The target is the UPF0102 protein JF887_12635.

Target sequence: MRRPTTADHARRAPEALPPARPLRERVGHAGENAALNHLKDQGFRILARDWRSRIGQIDIVAEDGETLVIVEVKARRGVAFGLPEEAVDARKRQKLRLLLETYRSATRRQKQPCRIDVLGLLLDNHLAVTRCEHIRDAVSDS

Starting binder sequence: DEALDQFFKIFKIVLELMNPKNREALEKLFEEFQVKMKEAKKSGDGGKKAEVIKEFLEDFKEEFKKDDDEYGEDIPKAMYDVIKNILRDQ

All structures and binding effects described here are inferred by computation, and none has been measured.

Does the binder bind the target better with p.Arg88Lys?

Prediction: No, about the same. The substitution exchanges one positive side chain for another in the binder's helix 4. Neither version can be placed reliably on the target, so there are no contacts to compare. The starting design remains the incumbent, the best so far and the basis for the next candidate.

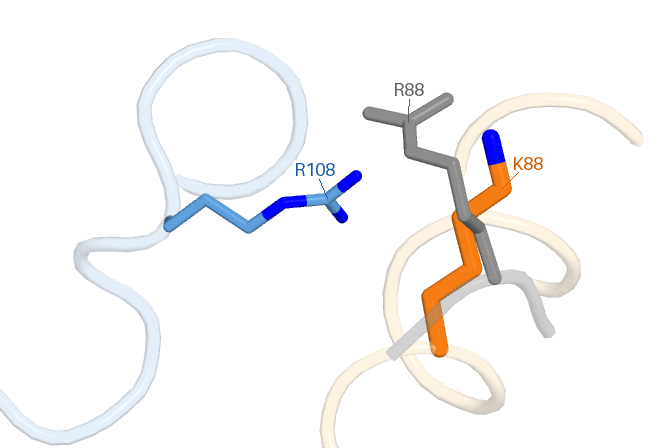
Close-up of p.Arg88Lys, with the old side chain in gray, the new one in orange and target Arg108 in blue. The close-ups each come from a single predicted structure, whose polar contacts are dashed; only those that persist from model to model count as bonds in the text.

In which direction does p.Ala78Gln push binding?

Prediction: Downward. A small nonpolar side chain in helix 4 becomes longer and polar. The binding arrangement is uncertain both before and after, so contacts cannot explain the loss. Alanine stays.

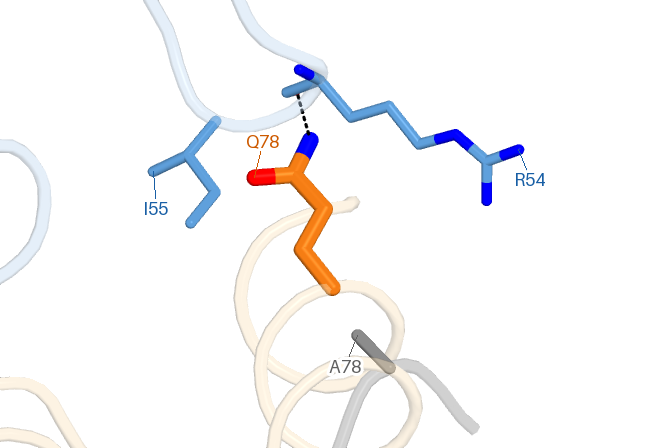
The p.Ala78Gln site with target Arg54 and Ile55, the old binder laid onto the new pose.

Verdict on p.Leu17Lys?

Prediction: Detrimental. A positive charge replaces a hydrophobic side chain in the binder's helix 1. The position may prefer nonpolar chemistry, though neither design has a dependable pose to support that inference. Leucine is retained.

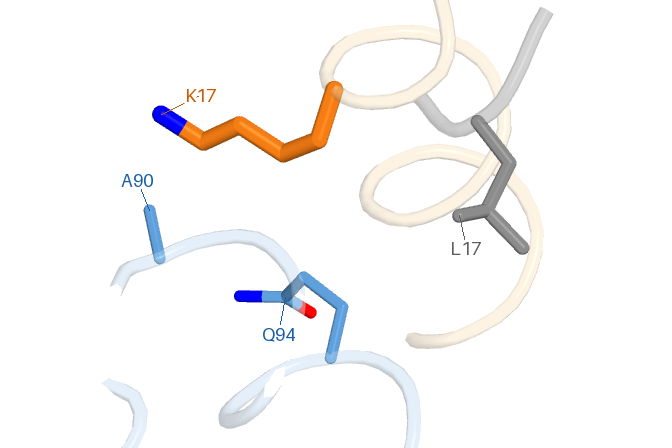
The p.Leu17Lys site with target Ala90 and Gln94, the old binder laid onto the new pose.

Does the binder bind better with p.Ile10Ala?

Prediction: No, worse. Alanine removes most of a branched hydrophobic side chain from helix 1. Lost packing is plausible, but the binder's placement is still too uncertain to tell. The incumbent stands.

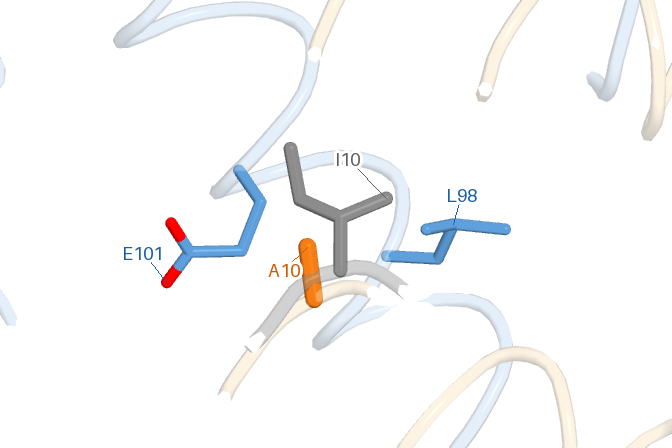
Close-up of p.Ile10Ala with target Leu98 and Glu101.

Which way does p.Asp69Asn push binding?

Prediction: Sharply upward. The binder now takes a well-defined position on the target, although its Asn69, in a loop, makes no consistent contact there. Asparagine keeps roughly the shape of aspartate while dropping the negative charge. That might change the loop's conformation or electrostatics, but no direct contact explains the gain. This candidate becomes the incumbent.

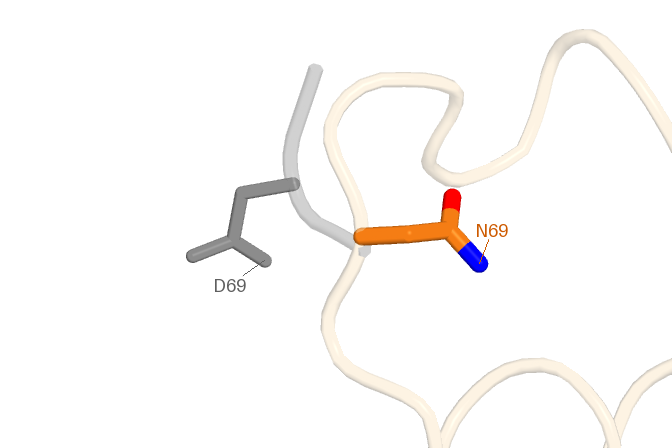
Close-up of p.Asp69Asn, with no target residue near enough to be drawn.

Verdict on p.Ala78Gly?

Prediction: Detrimental. Binder Ala78 rests against target Ile55, whereas glycine only grazes Ile55 and Arg54. Elsewhere, binder Asp74 and Ile75 lose their packing against target Arg54 and Leu98 respectively, and binder Asn85 loses a hydrogen bond to target Ser105, although binder Val82 gains contact with target Thr102. Glycine offers no side chain and tends to loosen helices, and either could contribute. Alanine stays.

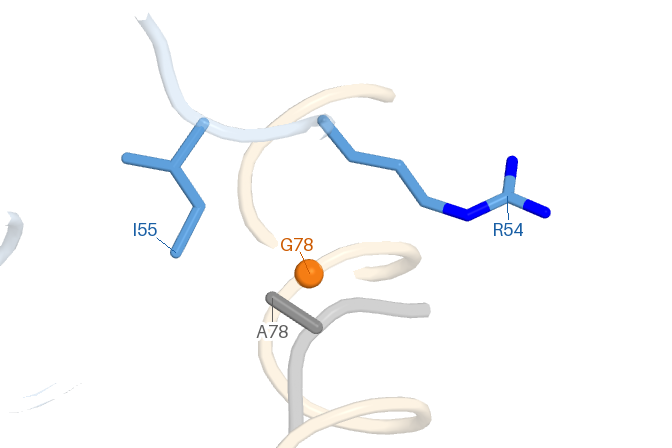
Close-up of p.Ala78Gly with target Arg54 and Ile55.

Does p.Ile75Gln make the binder bind better?

Prediction: No, far worse. In the incumbent, Ile75 of helix 4 lies against target Leu98. With glutamine, the binder no longer has a reliable pose. A polar amide is probably a poor partner for leucine, which cannot replace the hydrogen bonds the amide makes with water. The candidate is dropped.

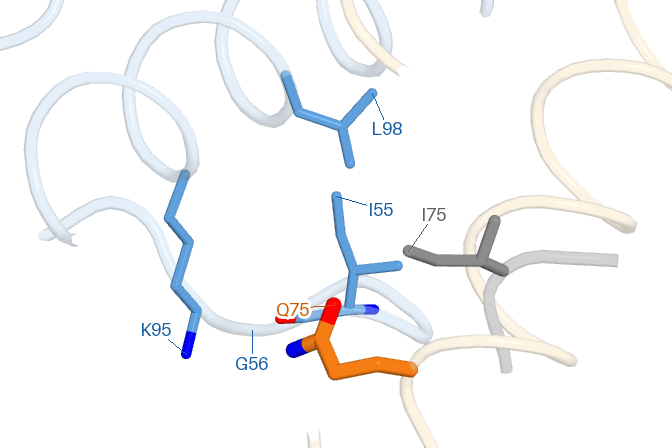
The p.Ile75Gln variant laid onto the earlier pose, with target Ile55, Gly56, Lys95 and Leu98.

In which direction does p.Ala78Ile move binding?

Prediction: Upward. Both side chains contact target Ile55, but isoleucine brings more nonpolar surface to it. Taken with the losses for glycine and glutamine, this suggests that the position benefits from bulk when that bulk is hydrophobic. Ile78 joins Asn69 in the incumbent.

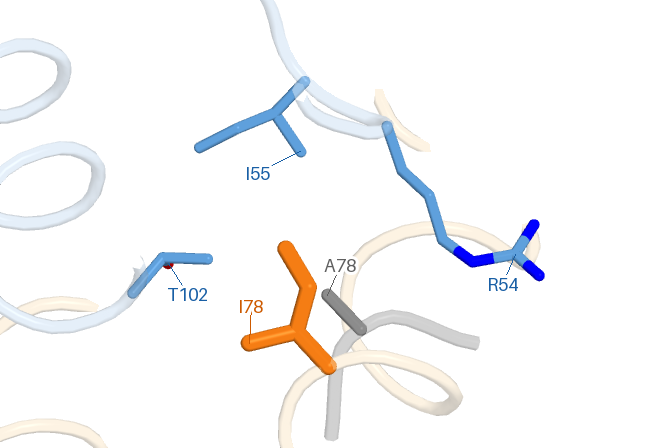
Close-up of p.Ala78Ile with target Arg54, Ile55 and Thr102.

Verdict on p.Tyr71Ser?

Prediction: Severely detrimental. Tyr71 reaches from a binder loop to lean on target Ile55, and with serine the binder's placement becomes uncertain. Serine keeps a hydroxyl but lacks the aromatic ring, so the ring's surface and reach are probably what matter. Tyrosine is retained.

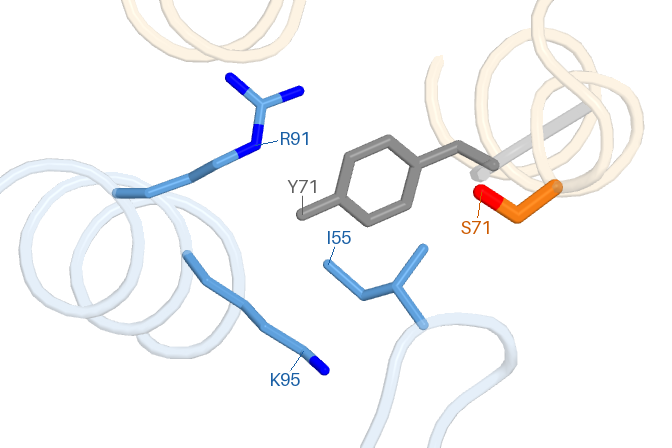
The p.Tyr71Ser variant laid onto the earlier pose, with target Ile55, Arg91 and Lys95.

Does the binder bind better with p.Glu2Lys + p.Asn85Glu?

Prediction: No, about the same. In helix 1, binder Glu2 only brushes target Lys111, and Lys2 finds no regular partner. In helix 4, binder Asn85 hydrogen-bonds to target Ser105, including its backbone, while Glu85 instead forms a salt bridge with target Arg108. The backbone hydrogen bond from binder Leu17 to target Arg91 also disappears. Gains and losses may cancel, or each may be small. Neither substitution is kept.

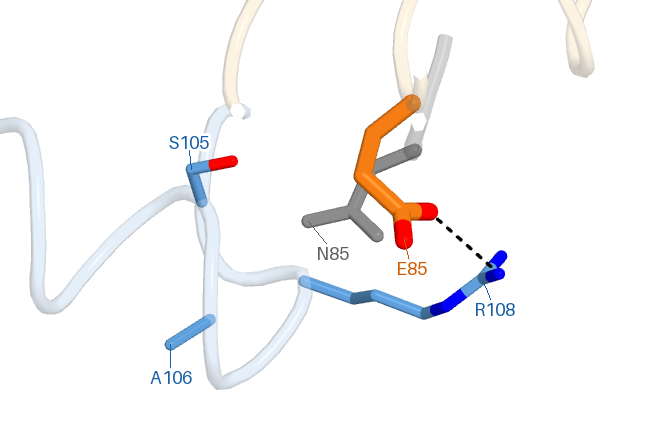
Close-up of p.Asn85Glu with target Ser105, Ala106 and Arg108.

Which way does p.Ile13Val push binding?

Prediction: Steeply downward. Valine is just one carbon smaller, and from helix 1 it still touches target Arg97 and Leu98, as isoleucine does. Elsewhere, binder Gln6 loses its hydrogen bond to the backbone of target Glu101. These contacts hardly explain so large a drop, though the shorter side chain may fill the space less snugly. The incumbent keeps Ile13.

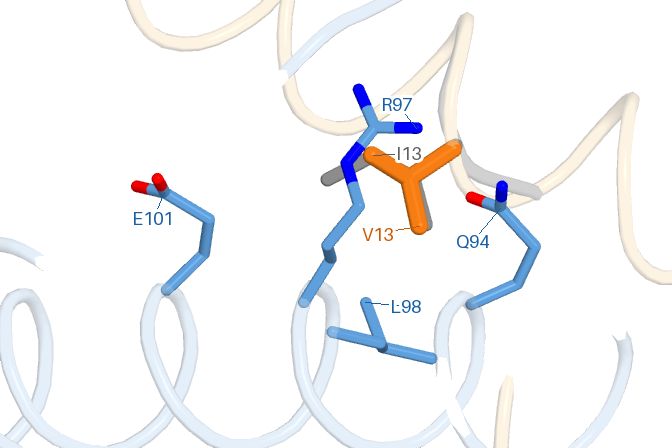
Close-up of p.Ile13Val with target Gln94, Arg97, Leu98 and Glu101.

Verdict on p.Gln6Leu?

Prediction: Detrimental. Binder Gln6, in helix 1, hydrogen-bonds to target Glu101 and Gln110 and sits against Ser105 and Gln110. Leucine preserves only the packing with Gln110. Its side chain cannot form hydrogen bonds, which probably makes it a poorer match for this polar patch. Glutamine stays.

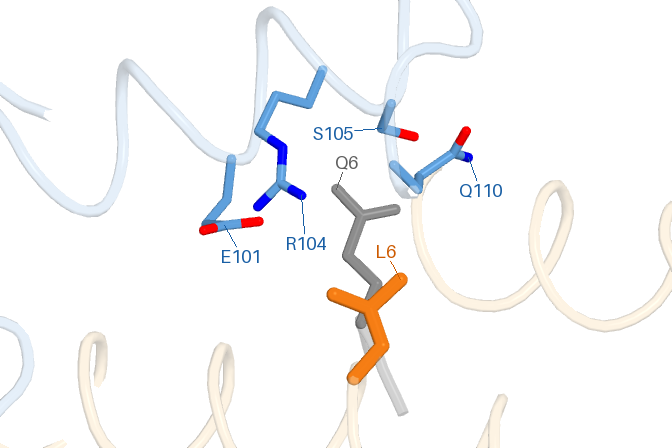
Close-up of p.Gln6Leu with target Glu101, Arg104, Ser105 and Gln110.

Does binding improve with p.Lys9Asn?

Prediction: No, it is about the same. Binder Lys9, in helix 1, lies along target Glu101 and forms salt bridges with it and Asp141, but also approaches the target's positive Arg104. Asparagine replaces all this with hydrogen bonding to Glu101. Relief from repulsion may offset the lost attraction. The incumbent is unchanged.

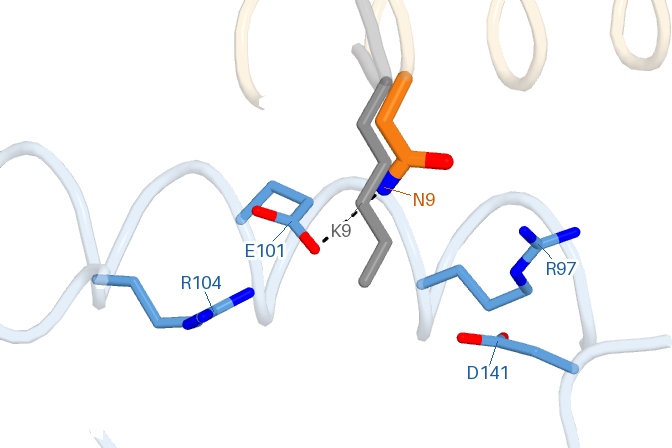
Close-up of p.Lys9Asn with target Arg97, Glu101, Arg104 and Asp141.

In which direction does p.Ile10Val + p.Leu17Phe push binding?

Prediction: Upward. Binder Val10 maintains isoleucine's contact with target Glu101. Further along helix 1, Leu17 touches target Gln94 and makes a backbone hydrogen bond to Arg91, whereas Phe17 spreads across target Gln94, Lys95 and Leu98.

The surroundings adjust too. Binder Glu16 gains a backbone hydrogen bond to target Gln94, and binder Ile78 and Asn85 gain packing against target Leu98 and Ser105 respectively. Binder Gln6 loses its hydrogen bonds to target Glu101, and binder Lys9 its salt bridge to target Asp141. The ring's broader coverage is a plausible source of the gain, but neither substitution is tested alone. Both enter the incumbent.

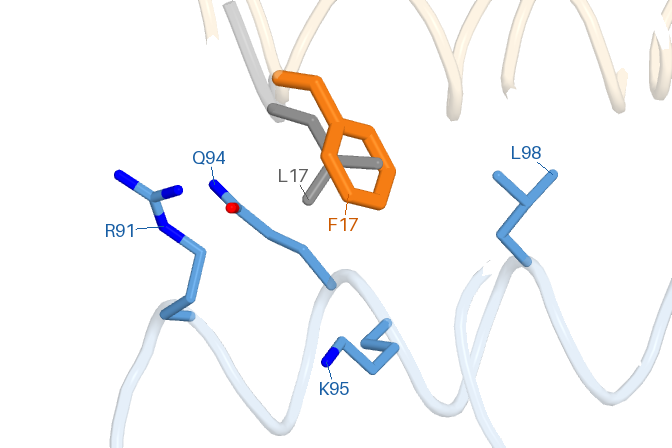
Close-up of p.Leu17Phe with target Arg91, Gln94, Lys95 and Leu98.

Verdict on p.Val10Leu + p.Glu70Phe?

Prediction: Strongly detrimental. Binder Val10 sits against target Glu101, while Leu10 merely skims Leu98. In the binder's loop, Glu70 has a glancing contact with target Arg91, and Phe70 has no lasting one. Binder Val14 and Ile75 both lose their hold on target Leu98, suggesting a disturbed hydrophobic center. Either substitution could be responsible, and both are discarded.

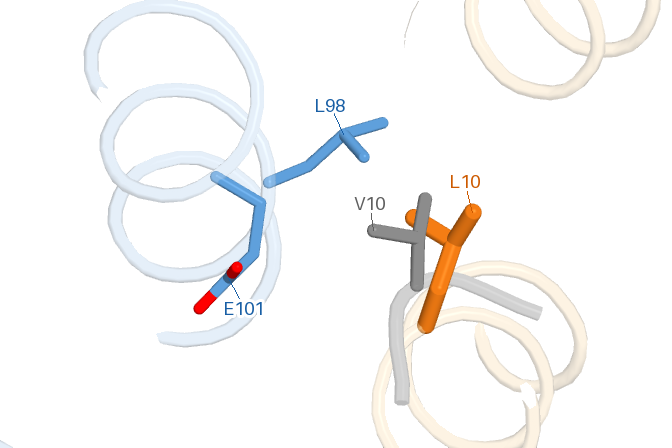
Close-up of p.Val10Leu with target Leu98 and Glu101.

Does the binder bind better with p.Ile78Ala + p.Val82Ile?

Prediction: No, about the same. Binder Ile78 contacts target Arg54, Ile55 and Leu98, and alanine keeps only Arg54. One helical turn along, Ile82 extends valine's contact with target Ser105 to Glu101 and Thr102. Binder Tyr71 trades packing against target Ile55 for a hydrogen bond to Arg91, and binder Asp74 parts from target Arg54. Bulk added at one position may compensate for bulk removed at the other. The incumbent keeps Ile78 and Val82.

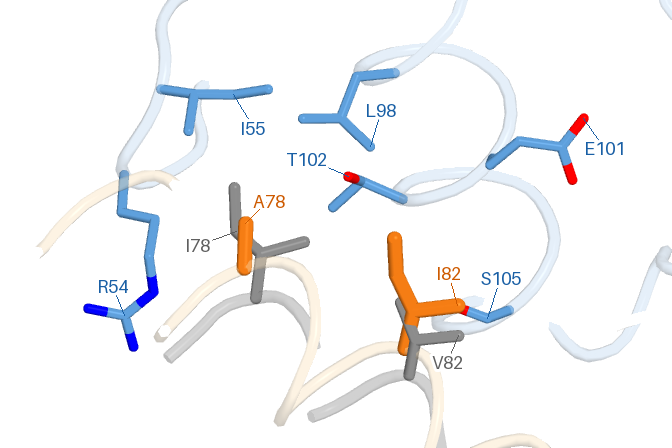
Close-up of p.Ile78Ala + p.Val82Ile with target Arg54, Ile55, Leu98, Glu101, Thr102 and Ser105.

Where does p.Lys77Leu push binding?

Prediction: Nowhere; it stays roughly put. Binder Lys77, in helix 4, lies against target Arg54 despite their like charges. Leucine keeps the contact and removes the charge, so the repulsion may cost little, perhaps because water screens it. The substitution is not carried forward.

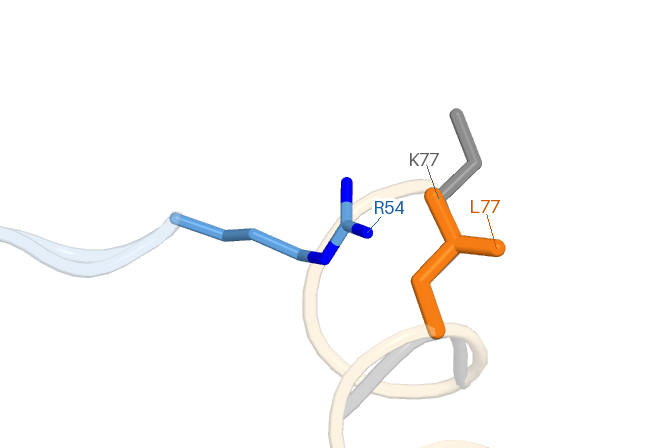
Close-up of p.Lys77Leu with target Arg54.

Verdict on p.Tyr71Ser, now that the binder carries Val10 and Phe17?

Prediction: Severely detrimental again. Binder Tyr71 here rests on target Lys95 as well as Ile55, and serine leaves the complex without a dependable arrangement. The revised helix 1 apparently cannot make up for the missing ring. Tyrosine stays.

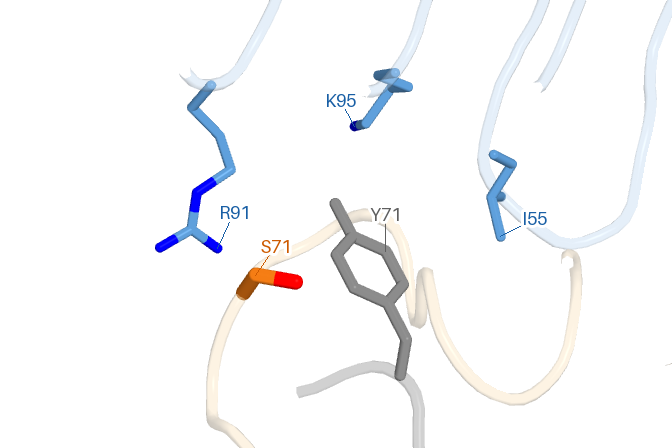
The p.Tyr71Ser variant laid onto the earlier pose, with target Ile55, Arg91 and Lys95.

Does this same incumbent bind better with p.Ile75Gln?

Prediction: No, far worse. Binder Ile75 still meets target Leu98, and glutamine once more leaves the binder's position unresolved. The same result in two backgrounds strengthens the inference that this site needs a hydrophobic side chain. The incumbent stands.

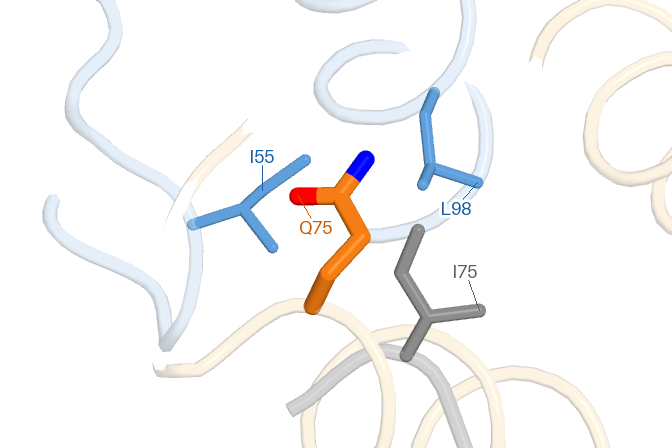
The p.Ile75Gln variant laid onto the earlier pose, with target Ile55 and Leu98.

The best design overall carries p.Ile10Val + p.Leu17Phe + p.Asp69Asn + p.Ala78Ile. It is predicted to bind far better than the starting binder, with a confidently modelled interface.

Final binder sequence: DEALDQFFKVFKIVLEFMNPKNREALEKLFEEFQVKMKEAKKSGDGGKKAEVIKEFLEDFKEEFKKDDNEYGEDIPKIMYDVIKNILRDQ

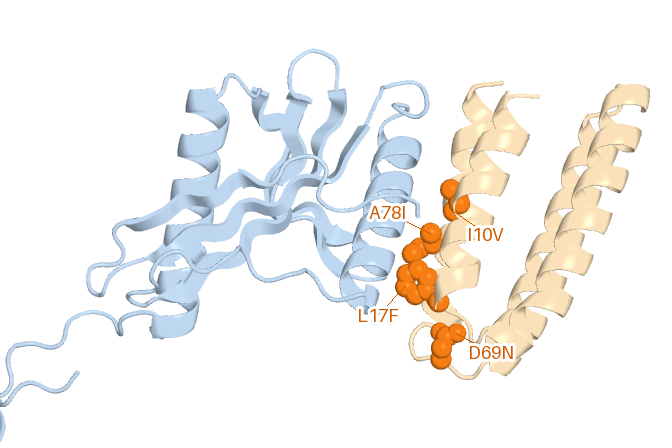
The whole final complex, with the target in pale blue, the binder in pale orange and the side chains that differ from the start as orange spheres.

The predictions favor a binder that covers target Ile55 and Leu98 with hydrophobic side chains from helix 1, helix 4 and a loop. The clearest requirements on the binder are an aromatic Tyr71, a nonpolar Ile75 and the full length of Ile13. Isoleucine is preferred at position 78, although alanine paired with Ile82 does about as well. Val10 and Phe17 are favored as a pair, and Val14 adds to the cover over target Leu98. Neutral asparagine at binder position 69 is strongly preferred to aspartate, even without a steady target contact.

Around that center, the predictions favor polar Gln6 over leucine near target Gln110. The substitutions tried at binder positions 2, 9, 77, 85 and 88 make little computed difference. The changes to avoid are shrinking binder residue 13 or 71, cutting residue 10 to alanine, placing lysine at 17, glutamine at 75 or 78 or glycine at 78, and combining Leu10 with Phe70.